Designing a minibinder for a Gossypium australe proteasome subunit-like protein

The target was 26S proteasome non-ATPase regulatory subunit 1-like protein A-like, from Gossypium australe, possibly just one domain of it.

Target sequence: MCSVSTKRYNFLLVEYHNFSCTKRERYMGKKKEFLELKQGNMTVSEYEREFVRLSKYAREWVLTEVEMCKRFEKGLNEDIKLLIEILKIREFSVLAGRAHKARN

Starting binder: SDEEEHARLMKKLEEQMAEIDELVAERKAKVNILESGSAKSAEEAAELVKEADELEAEIRKKMKEFNETEEELDAVKERMAQ

This is the structural model for those sequences.
Amino acid sequence: MCSVSTKRYNFLLVEYHNFSCTKRERYMGKKKEFLELKQGNMTVSEYEREFVRLSKYAREWVLTEVEMCKRFEKGLNEDIKLLIEILKIREFSVLAGRAHKARN
Amino acid sequence: SDEEEHARLMKKLEEQMAEIDELVAERKAKVNILESGSAKSAEEAAELVKEADELEAEIRKKMKEFNETEEELDAVKERMAQ
């Protein structure tokens, strides 16, 4: 007689748990990396590359050029950030270029 | 463009996961009624078993569709890396 309880219904829940944990880690892991991304020890060029790469996993946080610029500036090291924020740059390619030059 | 397709597929994956989550929660509620002995009749219990089995089949179908969307996303990512 097939049990109505644990065995009949538990296989799917185990499969779902493994499925959801793996997939959330894969996709939420990249999104979390983006939200936590800071320049830190990276060069500005390395930071720009990682920012662009990871932003694709978190499009809702960079819907407009303005939002993208604000978030990029926020992650820059403080000395560069202070120099760049006063310029109020709202086009990402221009912002990235100025941050690169400001490192000098 | 590949950037637009990547964003579309990421959004699709999110929507697919949310749908799977909802179906699993619905099935779990029916299973809880069965396992707690809360079904009001043998007829109601039989209907809940049938519904839980149908939900399981739908969940597995949606998980397969998710994996297929992942394959599409991987192909786009490969093109963008070149």

Nothing here was measured: every structure and every effect on binding is a prediction.

1. We began with D21S and D74R, which probably left the binder holding the target far less tightly than the starting design, our reference. Binder D21 had engaged target Y16 and R24, while D74 had paired with target R26. The mutant could not be placed reliably, perhaps because two acids facing arginines were gone.

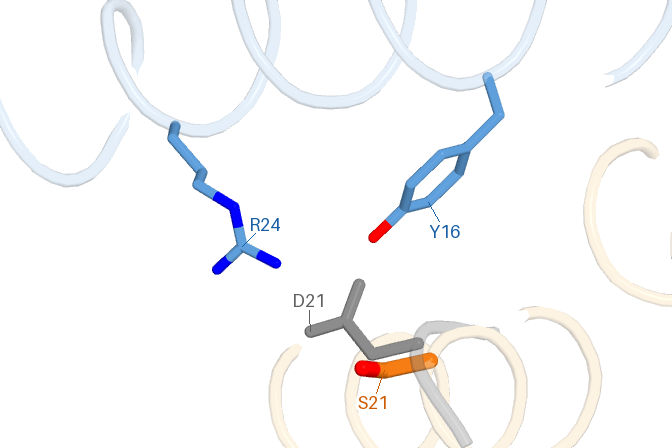
D21S on the reference pose near target Y16 and R24, with the old side chain gray, the new one orange and target residues blue. Dashes in these pictures mark polar contacts in a single prediction; some don't hold up in repeat predictions, and the text doesn't count them.

2. In the D21E, V24I mutant, predicted recognition was poorer than in the reference. Binder E21 kept the salt bridge to target R24 but lost the hydrogen bond to Y16, while I24 still touched that tyrosine. The charge was unchanged, so the extra length or bulk may have been the problem.

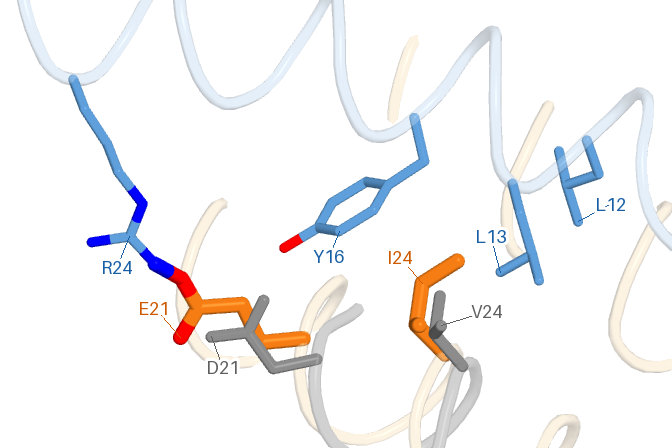
D21E and V24I beside target L12, L13, Y16 and R24.

3. With E14D and D53Q, modelled recognition was poorer. The shorter D14 no longer reached target K31, and neutral Q53 gave up the salt bridge to target R8. Binder E56 took over that arginine, apparently without making up the loss.

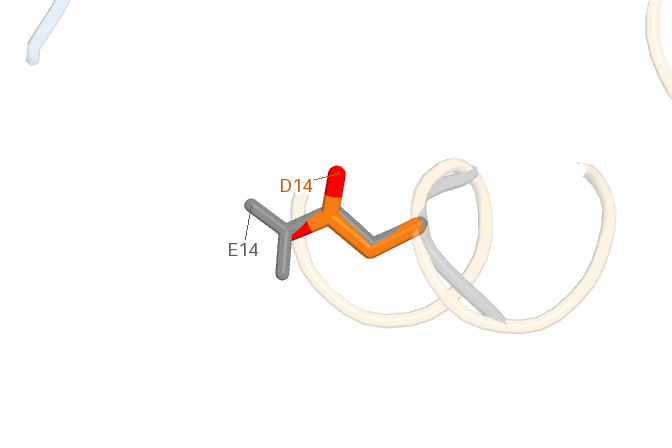
E14D, with the old binder laid onto the new pose and no target residue close enough to draw.

4. R60D with L73F was predicted to reduce affinity sharply. Binder R60 had rested on target L12 and paired with E15, and binder L73 had touched target Y27. No dependable pose emerged. An acid facing E15 could have been repelled, though the larger ring might also have interfered.

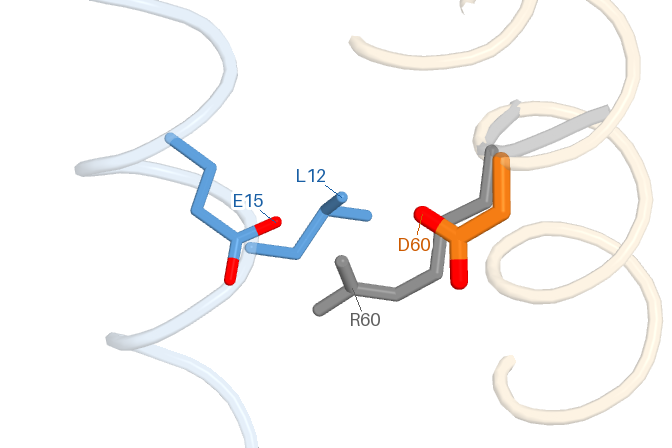
R60D on the reference pose, near target L12 and E15.

5. L13A and V24T probably loosened binding. Binder A13 lost the leucine's contact with target Y27, and T24 still met target Y16, but with a hydroxyl in place of a methyl. Both replacements offered less nonpolar surface to a tyrosine, a plausible cost.

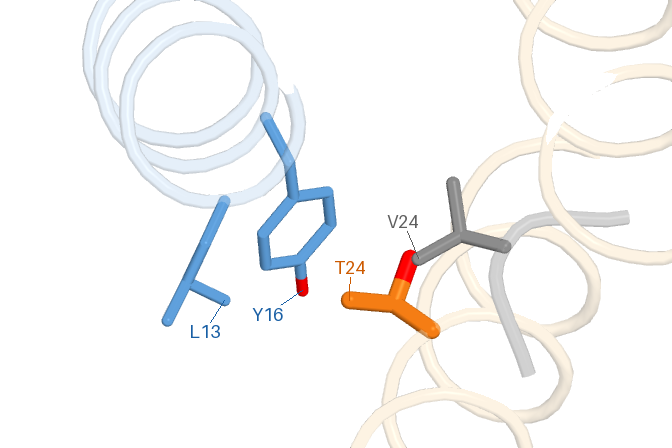
V24T beside target L13 and Y16.

6. In the D21F, V24A mutant, computed recognition fell far below the reference, and its placement was uncertain. Both binder positions had touched target Y16. Phenylalanine could not reproduce the aspartate's hydrogen bond or its salt bridge to target R24, and alanine offered the ring less to lean on.

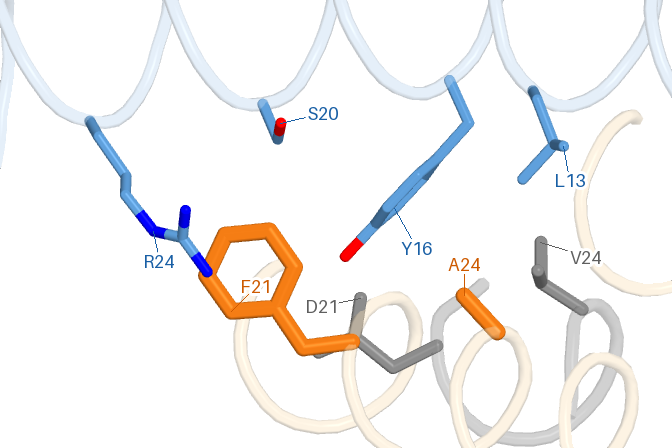
D21F and V24A with target L13, Y16, S20 and R24.

7. With M10L and E70K, predicted recognition was much poorer, again without a trustworthy pose. Binder M10 had touched target Y27 and Y57. Binder E70 had bridged target K23 and R26 and hydrogen-bonded to Y27, so a lysine between those positive charges was the likelier culprit.

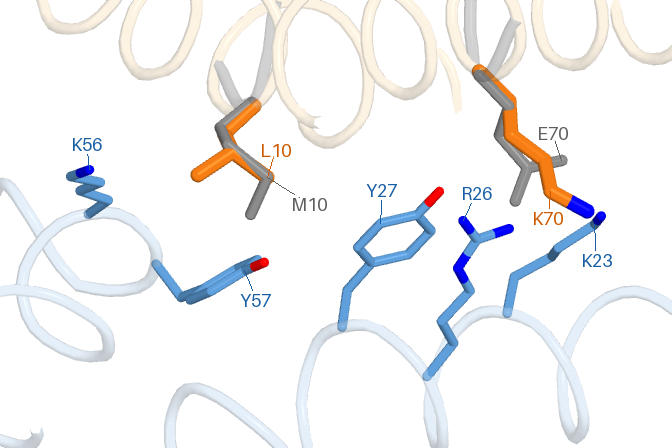
E70K and M10L on the reference pose, near target K23, R26, Y27, K56 and Y57.

8. E3P with K77H was predicted to roughly preserve affinity. Binder position 3 only grazed target R59, before and after. H77 kept the hydrogen bond to target Y57, leaned on its ring, and removed a positive charge near target R26. With no net gain, we kept the reference.

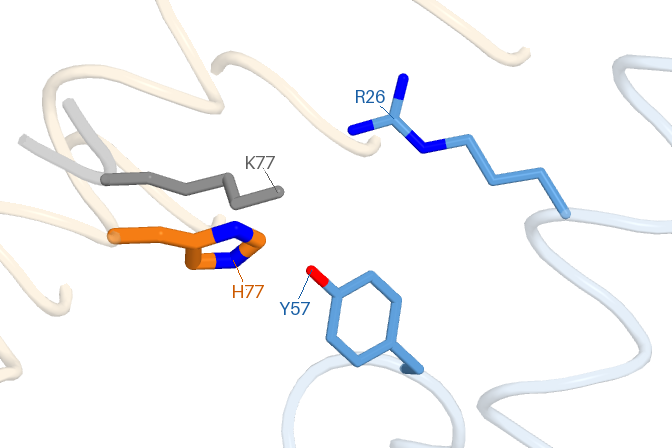
K77H beside target R26 and Y57.

9. D21M and D53E probably weakened binding greatly, and the mutant had no reliable pose. Methionine lacked the carboxylate that had engaged target Y16 and R24, whereas glutamate retained the charge facing target R8. Suspicion fell again on binder position 21, although no mutant had changed it alone.

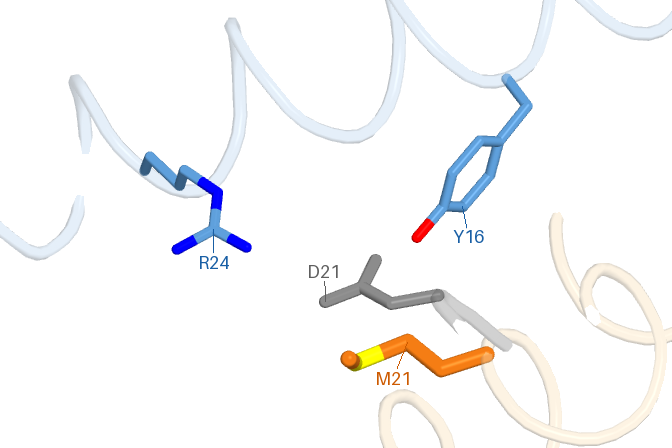
D21M near target Y16 and R24.

10. In the E35D, R60K mutant, predicted recognition about equalled the reference, which stayed in place. Binder D35 gained a hydrogen bond to target T6, while K60 still rested on target L12 but lost the bridge to E15. Either these effects offset each other or neither mattered much.

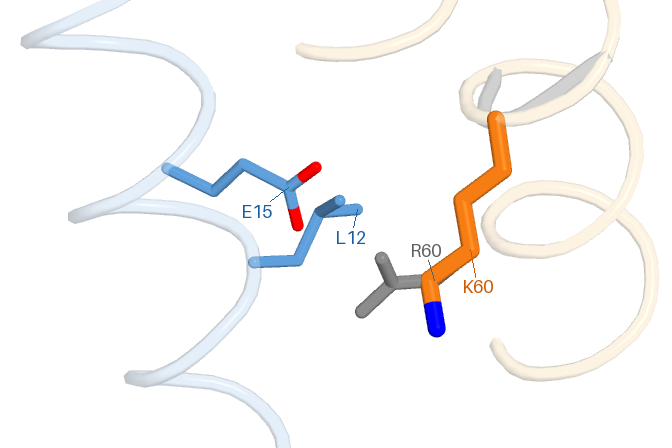
R60K near target L12 and E15, with the old binder laid onto the new pose.

11. With K28N and K77E, modelled recognition was better. Binder N28 only brushed target L13. E77 kept the hydrogen bond to target Y57 and traded an awkward proximity to R26 for a salt bridge with K30. Shedding positive charge may have suited this basic surface. Both replacements entered the reference.

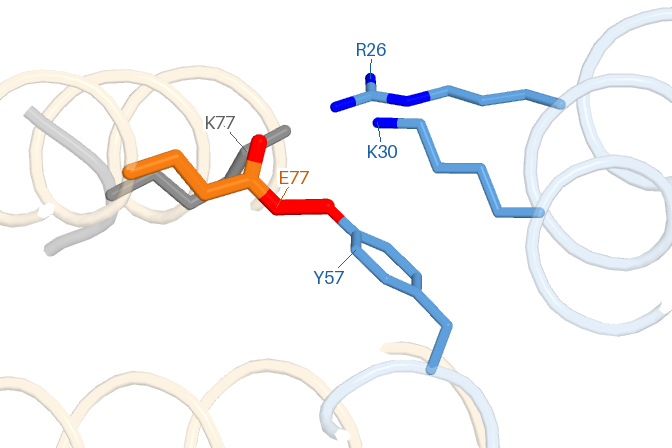
K77E beside target R26, K30 and Y57.

12. M10I with R27E, compared with that new reference, was predicted to enhance affinity. The pose shifted, and binder I10 touched target K56 and Y57 instead of Y27 and Y57. Binder E27 gave up the arginine's hydrogen bond to the target Y9 backbone, but paired with R8 and lay against F11 and L12. Either replacement could have helped, and we carried both forward.

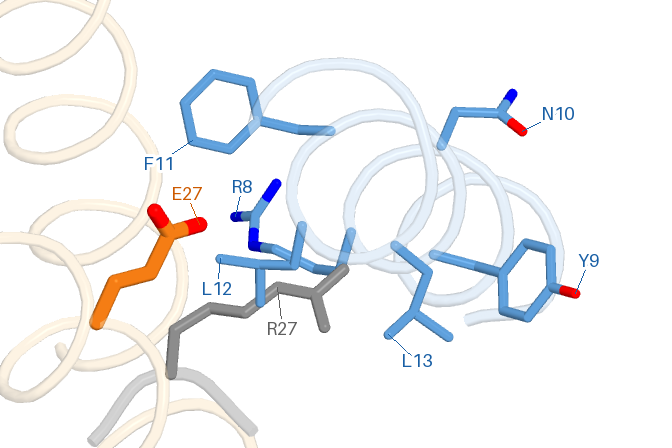
R27E with target R8, Y9, N10, F11, L12 and L13.

13. E56L and D74R probably left the binder holding much less tightly. In another shifted pose, binder L56 met target Y9 and L12 but lost the glutamate's bridge to R8. R74 put a positive charge beside target R26, where there had been a salt bridge. That repulsion could also explain the first mutant.

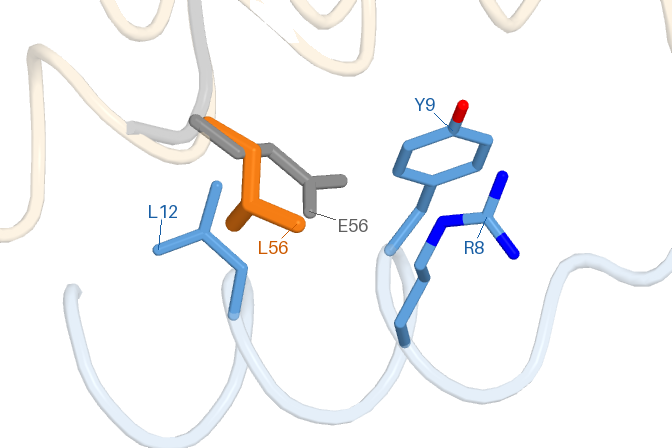
E56L near target R8, Y9 and L12, with the old binder laid onto the new pose.

14. In the V49M, D53T mutant, computed recognition roughly matched the reference, and neither replacement was kept. Binder M49 still touched target V4 and added a backbone hydrogen bond to R8. T53 hydrogen-bonded to that same arginine, so a salt bridge from this position seemed dispensable here.

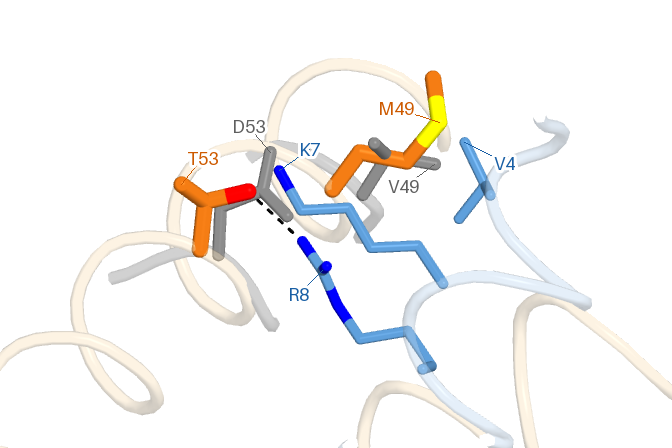
V49M and D53T beside target V4, K7 and R8.

15. With H6L and E27F, predicted recognition was better. Binder L6 added target Y57 to the histidine's contacts with R53 and K56. F27 gave up the bridge to target R8 and settled against Y9, L12 and L13, while binder V31, L34 and E35 picked up target V4 or T6. Better nonpolar packing plausibly outweighed the lost charge pair, and this mutant became the reference.

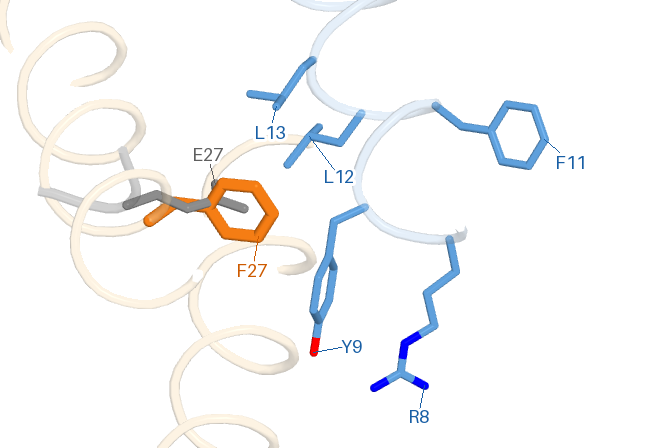
E27F with target R8, Y9, F11, L12 and L13.

16. A52V with E70S was predicted to reduce affinity greatly. Binder position 52 exchanged target Y9 for R8. S70 hydrogen-bonded to target R26 and Y27, but the salt bridges to K23 and R26 were gone. Neutral hydrogen bonds seemed a poor substitute, though the valine may have contributed.

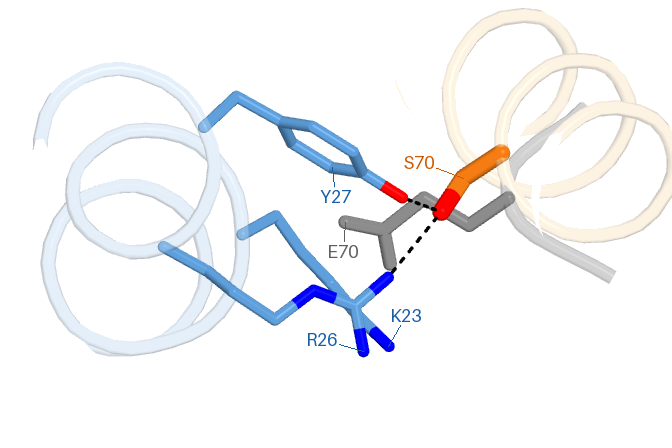
E70S beside target K23, R26 and Y27.

17. R60D and E70A probably weakened binding drastically, leaving no credible pose. Binder D60 would have faced the like charge of target E15, and alanine could make none of the glutamate's polar bonds to target K23, R26 and Y27. Both positions had featured in large losses before, so we could not apportion this one.

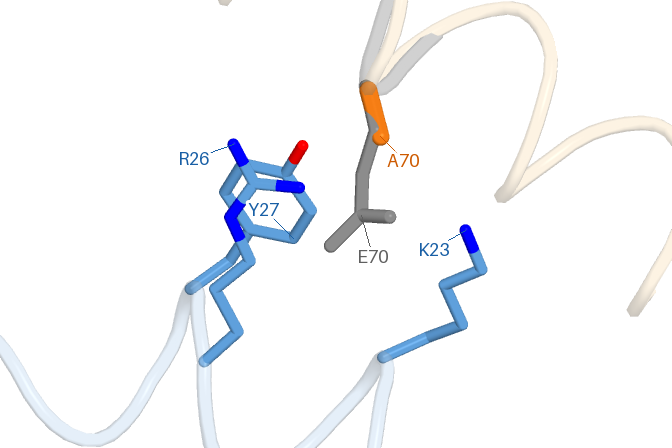
E70A near target K23, R26 and Y27.

The best design was therefore the fifteenth mutant, predicted to bind far better than the start. It carried H6L, M10I, R27F, K28N and K77E. In its confidently modelled interface, binder E77 paired with target R53 rather than K30.

Final binder: SDEEELARLIKKLEEQMAEIDELVAEFNAKVNILESGSAKSAEEAAELVKEADELEAEIRKKMKEFNETEEELDAVEERMAQ

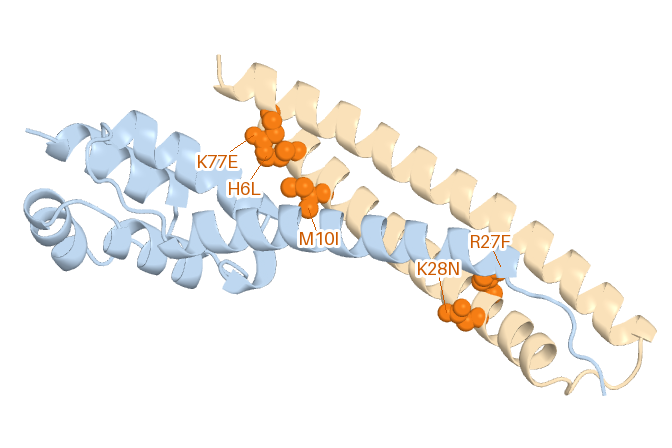
The final complex, with the target pale blue, the binder pale orange and side chains that differ from the start as orange spheres.

So what did this target want? The predictions favored nonpolar side chains along its tyrosines and leucines: binder F27 against target Y9, L12 and L13, binder V24 against Y16, binder L13 against Y27, and binder L6 and I10 against K56 and Y57. Around these they favored acids, with binder E70 and D74 at target K23 and R26, and binder E77 at R53 and Y57. A short aspartate at binder position 21, hydrogen-bonded to target Y16, fared better than every alternative tried.

The predictions argued against a positive charge at binder position 70 or 74, a small neutral residue at 70, and an acid at 60, where arginine or lysine suited the neighborhood of target E15. Because every replacement came with a partner, these preferences for single positions remain inferences.